The site on this target, a YHS domain-containing protein from Planctomycetia, posed a mixed chemical problem. It was rich in glutamates and carried a few lysines, yet among those charges lay an isoleucine, a methionine, several cysteines and glycine-rich stretches of backbone. A binder had to cover the nonpolar parts without leaving the polar groups beside them short of partners.

Target sequence: MLLLTATITGCGETDQTTTAPSVTAPVEATPMSFANSECPIMGGEPTEELTAEYDGKTIGFCCEGCPEKWAALSDEEKAEKFEEVKE

The starting design was an antibody Fv: VH: EVQLVESGGGLVQPGGSLKLSCAASGFLIRNVRIHWVRQASGKGLEWVGRIRYKRRNYATAYAASMRGRLTISRDDSKNTAFLQMNSLKSDDTAMYYCVIERRGFNEQWGQGTLVTVSS VL: DIVMTQSPLSLSVTPGEPASISCRSSQSVLDFAIINFLEWYLQKPGQSPQPLIYLADFRHSGVPDRFSGSGSGTDFTLKIIRVEAEDAGTYYCMQTVKGPYTFGQGTRLEIK

The predicted pose of the binder on its target:
Amino acid sequence: MLLLTATITGCGETDQTTTAPSVTAPVEATPMSFANSECPIMGGEPTEELTAEYDGKTIGFCCEGCPEKWAALSDEEKAEKFEEVKE
Amino acid sequence: EVQLVESGGGLVQPGGSLKLSCAASGFLIRNVRIHWVRQASGKGLEWVGRIRYKRRNYATAYAASMRGRLTISRDDSKNTAFLQMNSLKSDDTAMYYCVIERRGFNEQWGQGTLVTVSS
Amino acid sequence: DIVMTQSPLSLSVTPGEPASISCRSSQSVLDFAIINFLEWYLQKPGQSPQPLIYLADFRHSGVPDRFSGSGSGTDFTLKIIRVEAEDAGTYYCMQTVKGPYTFGQGTRLEIK
Repeated sequence: MLLLTATITGCGETDQTTTAPSVTAPVEATPMSFANSECPIMGGEPTEELTAEYDGKTIGFCCEGCPEKWAALSDEEKAEKFEEVKE
Repeated sequence: EVQLVESGGGLVQPGGSLKLSCAASGFLIRNVRIHWVRQASGKGLEWVGRIRYKRRNYATAYAASMRGRLTISRDDSKNTAFLQMNSLKSDDTAMYYCVIERRGFNEQWGQGTLVTVSS
Repeated sequence: DIVMTQSPLSLSVTPGEPASISCRSSQSVLDFAIINFLEWYLQKPGQSPQPLIYLADFRHSGVPDRFSGSGSGTDFTLKIIRVEAEDAGTYYCMQTVKGPYTFGQGTRLEIK
């Protein structure tokens, strides 16, 4: 199915390990946990800025046009798309 | 800086093989799909195939004309994707691009690597 | 495979004037009756393609608003209200509704 996709440019954050005790990195916000690994519309990487609630879960989208298309799907269509991208 | 760099192109005889690389820097590829697209000189674009990420068992798909001769793979620890091409024909001569999804709905295309198949 | 047919294959436009490029697919690119999996790309000379439009009528970030996409099902149009010199290059439509993904043959836009 999909797709050429877009991503958010990463900023200079670094990973922390249990062996890297003291760091001066900015306080990192808790990452949004999405129920889906891919945007259900375009297949791109979900972003925290574009979300919807579905069946008590948070769905992330990759693009500004994607939440609109998702909202227009029927409940059965949403279920079909979600099964394709769920974690 | 975010970059995507293809390499491994060159001149090869018909029936030969090449392995192309697509190295990403400035972002991680481990959770995104990776596509290959080619363009013969003076011609249009042709989708070659794609590989999914580990959670999707690295599932691949290929254009029908390429099935059986190409293998797309990836090494997420090296942030690199590969295109293995075998049984090359003169009509495989093209610029080969890798295309990787970046955060923020921003497609990343490399500058391409040229493959020339000539006797 | 879904065949994508563009017209015209070439056009030459005076700066400041409009341009219009048509793309027709051999099969519908609609999914769920509402989602047109149709994208537009611009390839400037010597460069890799760059995305312009997705889902038939949404502009990618950073794309000037003089570019617009329209259409549904099998017939699509890319319009440029006032062409600028930087718009020169080859425009491609692409469907992603069904594998293998396929491009139109391209439309070369030249600036007079």

Every structure and binding outcome here came from computation, and none was measured. H: and L: mark residues of the binder's heavy and light chains, and target residues carry no prefix. Numbering runs sequentially along each chain rather than following an antibody scheme. Each variant was built on the running best and compared with it.

## Variant 1: four mutations across both chains

This variant combined H:R103K, H:F105P, L:I35M and L:Y54W. In CDR-H3, H:R103 had formed a salt bridge with E45, and H:F105 had rested on M42, C62 and C63. L:I35 had touched I41 and K69, while L:Y54 had lain against M42 and C63 and hydrogen-bonded to the backbone of E64 and G65.

The variant ranked worse than the start. No reliable pose emerged, and the loss could not be assigned to any one mutation.

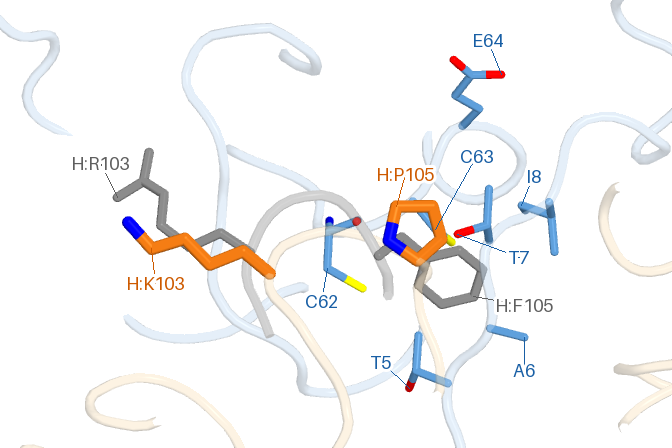
H:F105P and H:R103K near target residues A6, T7, C62 and C63, with old side chains gray, new ones orange and the target blue. Throughout, dashed lines are the polar contacts of just the one model drawn; a bond that most other predictions lack is treated as absent in the text.

## Variant 2: three heavy-chain sites and CDR-L1

Next came H:V32L, H:E101L, H:F105Y and L:D31N. H:V32 had only grazed E45, H:E101 had touched T7, H:F105 had covered M42, C62 and C63, and L:D31 had paired with K81.

Together they came out far behind in the prediction, with no trustworthy placement on the target. Removing the charge opposite K81 may have contributed, but that mutation was never tested alone.

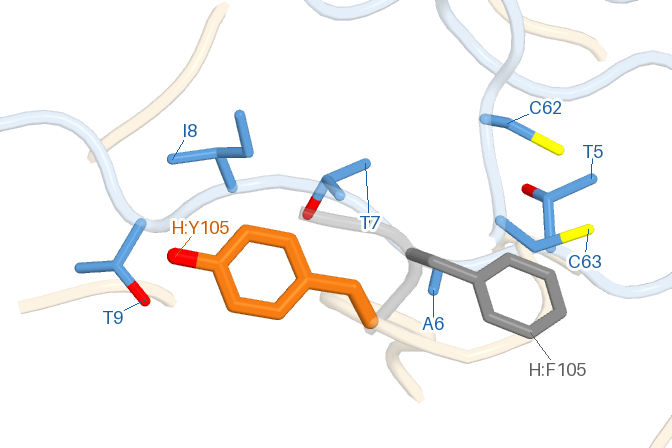
H:F105Y near target residues A6, T7, C62 and C63.

## Variant 3: H:F105Y

On its own, H:F105Y added a hydroxyl to the ring that had sat on M42, C62 and C63.

This ranked worse, and the pose was again uncertain. A hydroxyl needs both room and a hydrogen-bond partner, and this sulfur-rich surface may have offered neither.

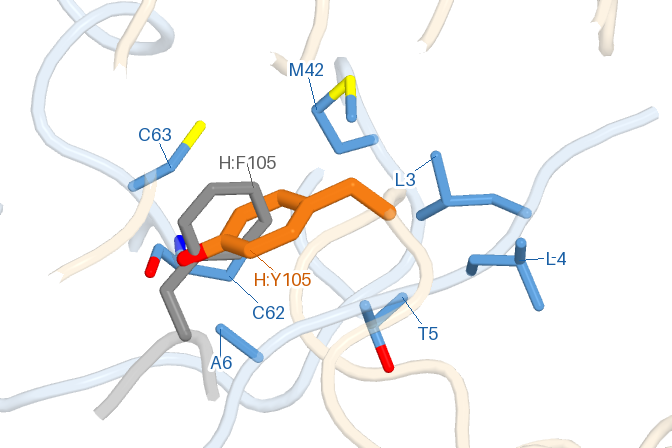
H:F105Y with target residues M42, C62 and C63.

## Variant 4: H:N106L

H:N106L replaced a CDR-H3 asparagine that had touched A6 and made backbone hydrogen bonds with T7, near the target's N-terminus.

The variant was predicted to bind much more tightly and became the running best. The leucine itself made no lasting target contact, but the pose shifted. H:R102 gained a backbone-to-backbone hydrogen bond with E45, H:R103 settled on C62 and L:I34 packed against K69, while H:R52 lost its salt bridge to E38. The benefit was probably indirect, with CDR-H3 fitting the main site better once it had let go of the N-terminal stretch.

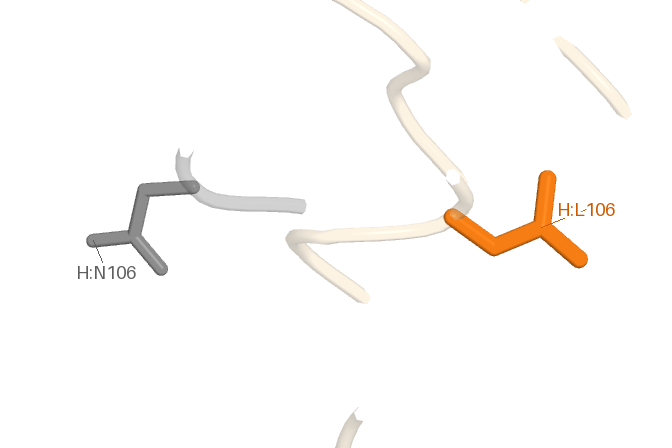
H:N106L, with no target residue near enough to be drawn.

## Variant 5: L:Y54W

L:Y54W enlarged a framework tyrosine that had packed against M42, C63 and G65 and hydrogen-bonded to the backbone of both E64 and G65.

The prediction put it behind the running best. Tryptophan still reached M42 and C63, touched E64 and kept the bond to its backbone, but both contacts with G65 disappeared, and L:L55 came off I41. Tyrosine's narrower ring and terminal hydroxyl apparently suited this stretch of backbone better.

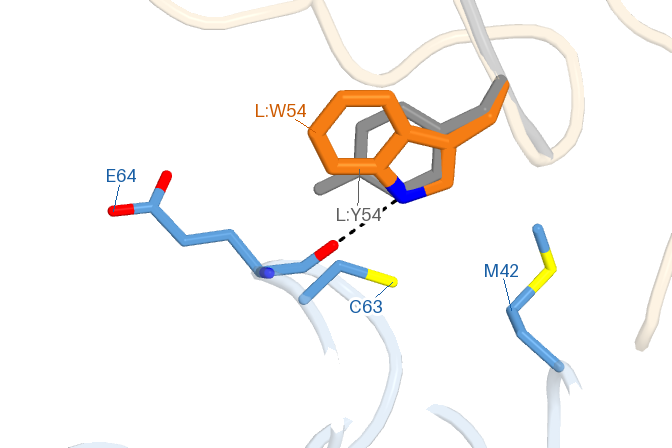
L:Y54W beside target residues M42, C63 and E64.

## Variant 6: H:N31G

H:N31G removed a CDR-H1 side chain that had held no consistent contact with the target.

The ranking hardly moved, and the variant was not kept. Glycine made no regular contact either, so there was probably little to lose here.

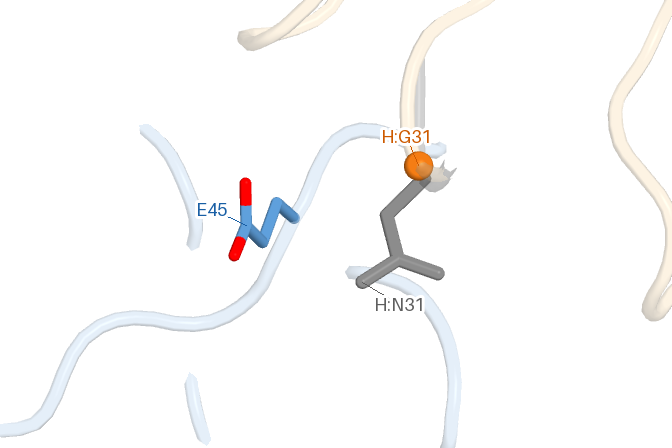
H:N31G near target residue E45.

## Variant 7: L:I34V

L:I34V trimmed one carbon from a CDR-L1 residue that had packed on K69, A72 and L73 and shared a backbone hydrogen bond with K69.

It came out level with the running best, which stayed in place. Valine gave up the packing on K69 but preserved everything else, suggesting that the extra carbon was dispensable.

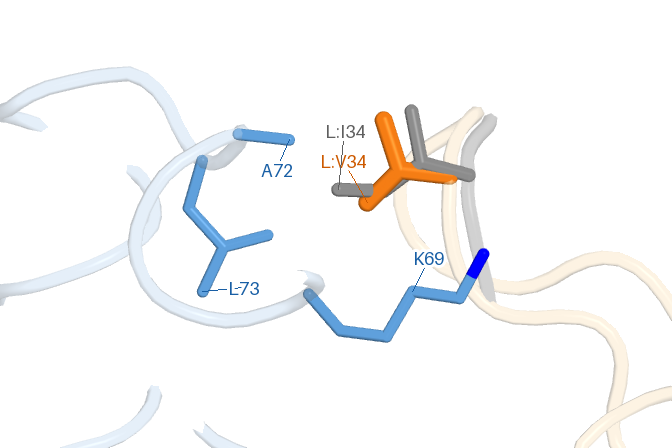
L:I34V with target residues K69, A72 and L73.

## Variant 8: three aromatics and an isoleucine

This set comprised H:Y53V, L:I35V, L:Y54M and L:F58Y. H:Y53 had packed and hydrogen-bonded against E38, and L:I35 had touched I41. L:Y54 had spanned M42, C63 and the E64–G65 backbone, and L:F58 had lain on G65 and E68.

The combination ranked far worse and yielded no dependable pose. Losing the ring and hydroxyl of L:Y54 was a plausible cause, though the four effects could not be separated.

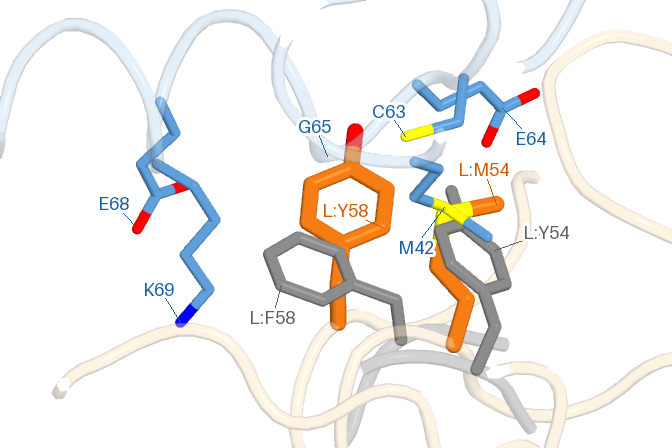
L:Y54M and L:F58Y near target residues M42, C63, E64, G65 and E68.

## Variant 9: H:R103I

H:R103I exchanged an arginine that had packed on C62 for a shorter, branched, uncharged residue.

Predicted binding was much weaker. Isoleucine merely brushed G44, E45, C62 and C63. Arginine's long, flexible chain probably reached a surface that isoleucine could not, and its charge may also have helped in these acidic surroundings.

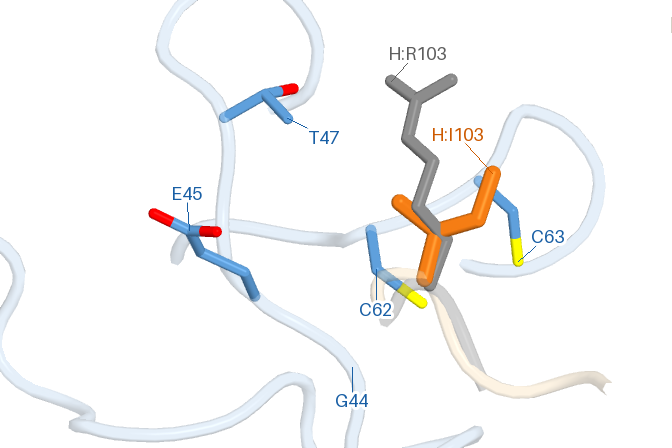
H:R103I among target residues G44, E45, C62 and C63.

## Variant 10: H:R52K

H:R52K altered a CDR-H2 arginine that had no stable target contact in the running best.

The two designs ranked about equally, and arginine stayed. Lysine found no regular partner either, so exchanging one positive charge for another seemed to matter little.

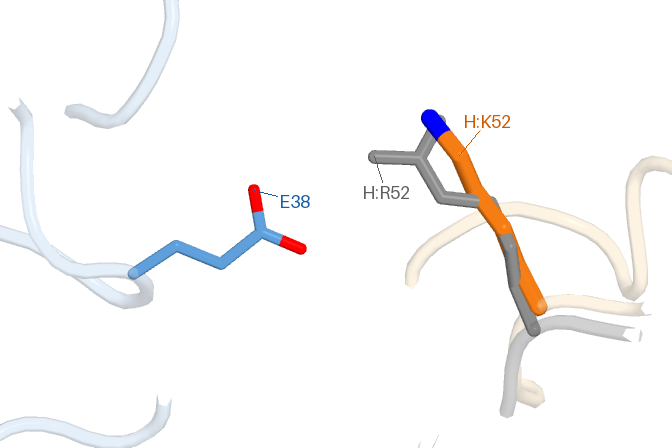
H:R52K near target residue E38.

## Variant 11: L:L55A

L:L55A cut back a CDR-L2 leucine that had nestled against I41, M42 and G65.

This variant fell far behind in the prediction, and its pose could not be established. Alanine likely left a gap over the nonpolar patch, where leucine had been large enough to keep water out.

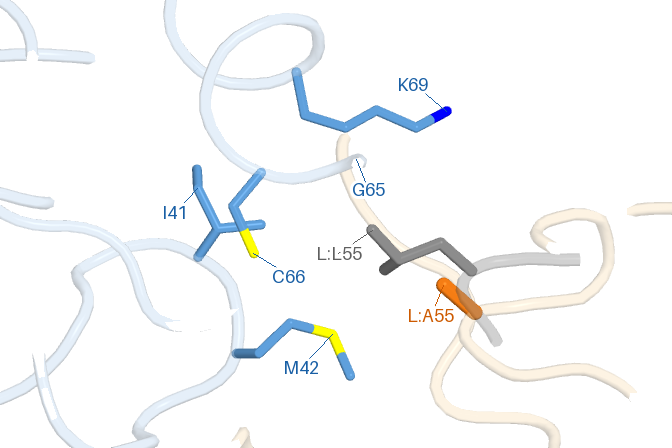
L:L55A with target residues I41, M42 and G65.

## Variant 12: H:R55K

H:R55K changed a CDR-H2 arginine that had packed and hydrogen-bonded against S37 and formed a salt bridge with E87.

The ranking was essentially unchanged, so the running best stood. Lysine kept the salt bridge but lost S37, and H:F105 slipped off M42. The retained charge may have been enough here, and the lost contacts had no evident cost.

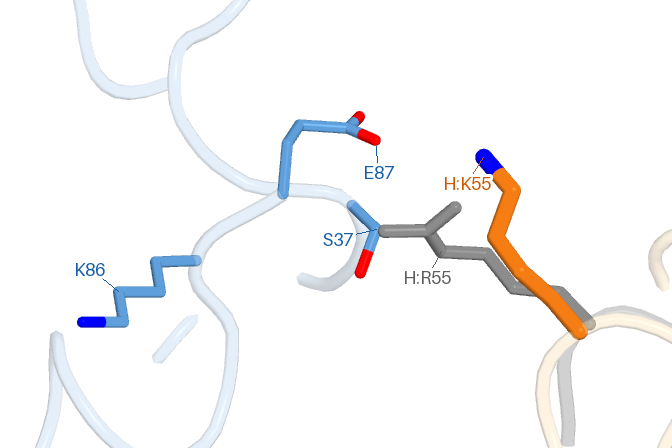
H:R55K near target residues S37 and E87.

## Variant 13: H:Y53E

H:Y53E put a negative charge in place of the tyrosine that had leaned on E38 and hydrogen-bonded to it.

It came out neither ahead nor behind and was not carried forward. The new glutamate sat close to the like charge of E38, which would normally be unfavorable. However, H:R52 regained its salt bridge to E38, perhaps offsetting the repulsion.

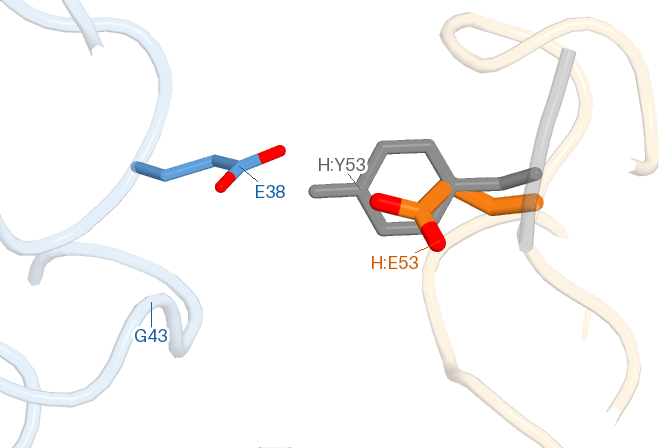
H:Y53E beside target residues E38 and G43.

## Variant 14: H:R102I

H:R102I replaced a CDR-H3 arginine that had held E45 in two ways, through a backbone-to-backbone hydrogen bond and a salt bridge.

The variant was predicted to bind more weakly. The backbone bond survived, but isoleucine could not form the salt bridge, which pointed to the value of a positive side chain near E45.

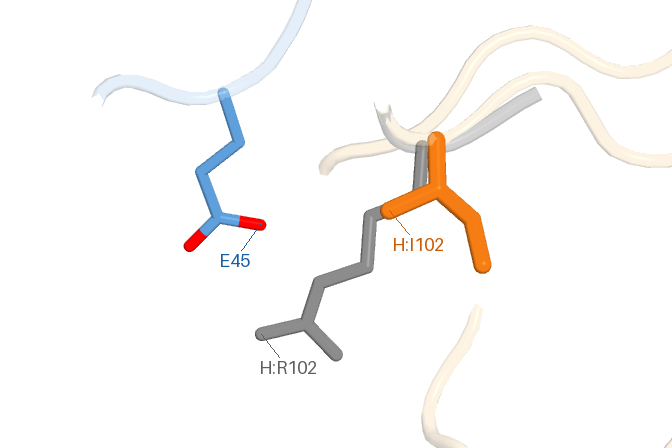
H:R102I beside target residue E45.

## Variant 15: L:F37Y

L:F37Y added a hydroxyl to the CDR-L1 ring that had packed on I41 and M42.

It came out ahead in the prediction and became the running best. The ring kept its packing, and the tyrosine made new hydrogen bonds to the I41 backbone and to K81. These apparently outweighed the loss of packing between L:I34 and K69 and between L:F58 and E68. The same substitution had ranked worse at H:F105, so its value probably depended on having polar partners within reach.

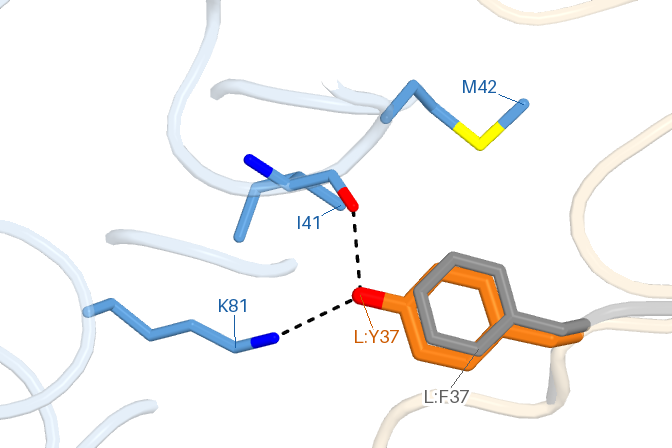
L:F37Y with target residues I41, M42 and K81.

## Variant 16: two mutations in each chain

H:Y53H, H:E101D, L:I34V and L:F58Y were made together. H:Y53 had packed and hydrogen-bonded against E38, while H:E101 had scarcely reached M42. L:I34 had rested on A72 and L73 with a backbone hydrogen bond to K69, and L:F58 had lain on G65.

The variant ranked better, and all four mutations entered the running best. H:H53 kept both E38 interactions and also touched S37, whereas H:D101 had no persistent contact. L:V34 added packing on K69, and L:Y58 stayed on G65 while hydrogen-bonding to E68.

Elsewhere, H:N31 and H:V32 met E45, and H:R52 formed a salt bridge with E38 as H:R56 lost one. H:R33 lost a bond to the G43 backbone, and L:L55 left I41. The new bond to E68 may have helped, but no single mutation could be credited, and L:I34V had earlier been neutral alone.

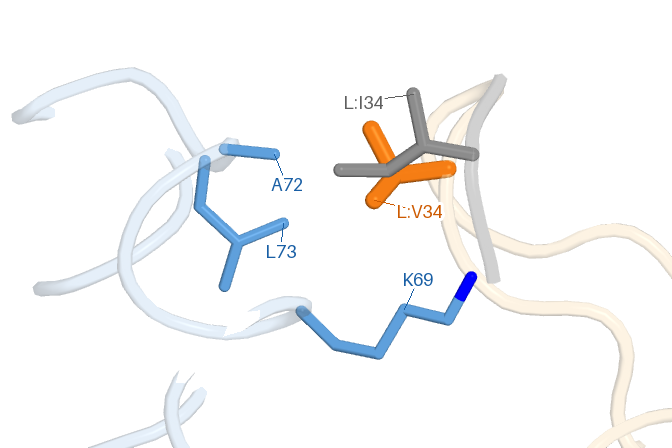
L:I34V against target residues K69, A72 and L73.

## Variant 17: H:R102K

H:R102K changed the arginine whose only steady contact was by then its backbone hydrogen bond with E45.

The prediction showed no real difference, and arginine was retained. Lysine preserved that bond and packed on E45, although H:V32 lost its contact there. Set beside H:R102I, this suggested that either long, positive side chain would serve, even without a persistent salt bridge.

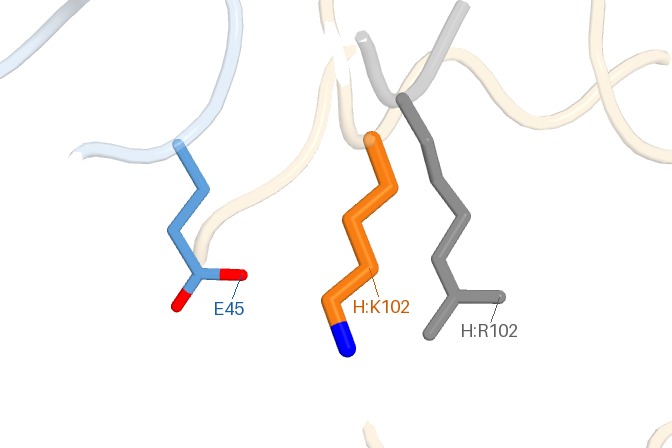
H:R102K beside target residue E45.

## Variant 18: L:Y37I

L:Y37I removed the tyrosine that had packed on I41 and M42 and hydrogen-bonded to K81 and the I41 backbone.

It ranked far worse. Isoleucine made only glancing contact with I41. H:R33 traded its E38 salt bridge for a bond to the M42 backbone, H:R56 lost its bond to the K86 backbone, and H:R103 left C62. Without the ring's reach and the hydroxyl's bonds, the wider interface seemed to loosen.

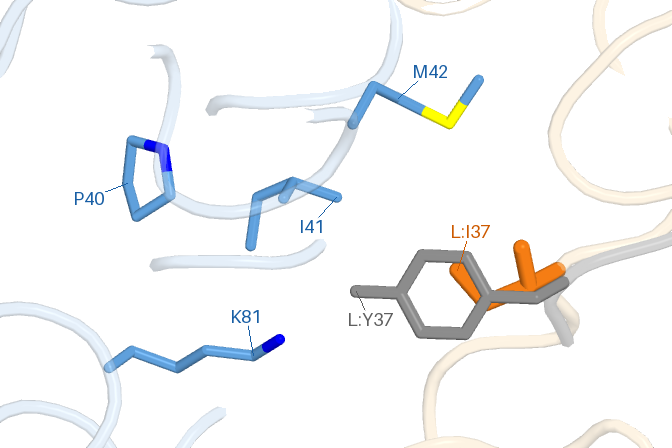
L:Y37I with target residues P40, I41, M42 and K81.

## What the target wants from a binder

The overall best was variant 16, carrying H:Y53H, H:E101D, H:N106L, L:I34V, L:F37Y and L:F58Y. It ranked far better than the start, and its interface was modelled with confidence.

Final sequence: VH: EVQLVESGGGLVQPGGSLKLSCAASGFLIRNVRIHWVRQASGKGLEWVGRIRHKRRNYATAYAASMRGRLTISRDDSKNTAFLQMNSLKSDDTAMYYCVIDRRGFLEQWGQGTLVTVSS VL: DIVMTQSPLSLSVTPGEPASISCRSSQSVLDFAVINYLEWYLQKPGQSPQPLIYLADYRHSGVPDRFSGSGSGTDFTLKIIRVEAEDAGTYYCMQTVKGPYTFGQGTRLEIK

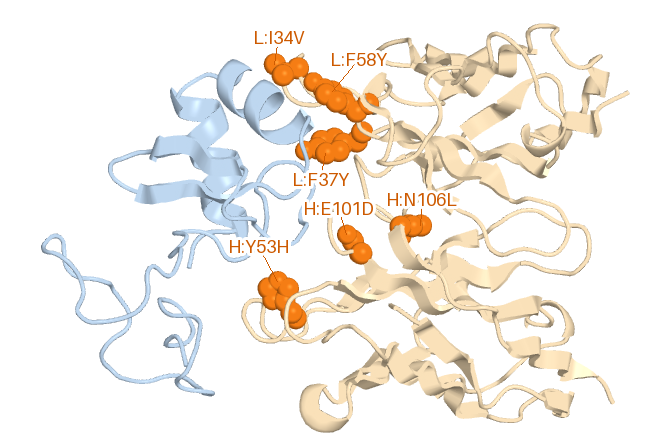
The whole final complex, with the target pale blue, the binder pale orange and side chains that differ from the start shown as orange spheres.

The predictions favored close cover of the nonpolar patch around I41 and M42. That meant tyrosine at L:37 and L:54, where a ring could pack while also reaching the target's backbone with hydrogen bonds, together with leucine at L:55 and phenylalanine at H:105. They favored arginine at H:103 against C62 and a long, positive side chain at H:102 near E45. At H:106 they preferred leucine to the asparagine that had engaged the N-terminal stretch.

Around that center, the best model paired H:R33, H:R52 and H:H53 with E38, L:D31 with K81 and L:Y58 with E68, and laid L:F32 across L73, E77, E80 and K81, though the worth of each contact was not established separately. H:31, H:52, H:53, H:55 and L:34 tolerated the single substitutions tried.

The predictions argued against shrinking L:55, replacing the ring at L:37 with isoleucine, enlarging L:54 to tryptophan, adding a hydroxyl at H:105, or putting a branched hydrophobic residue in place of either CDR-H3 arginine.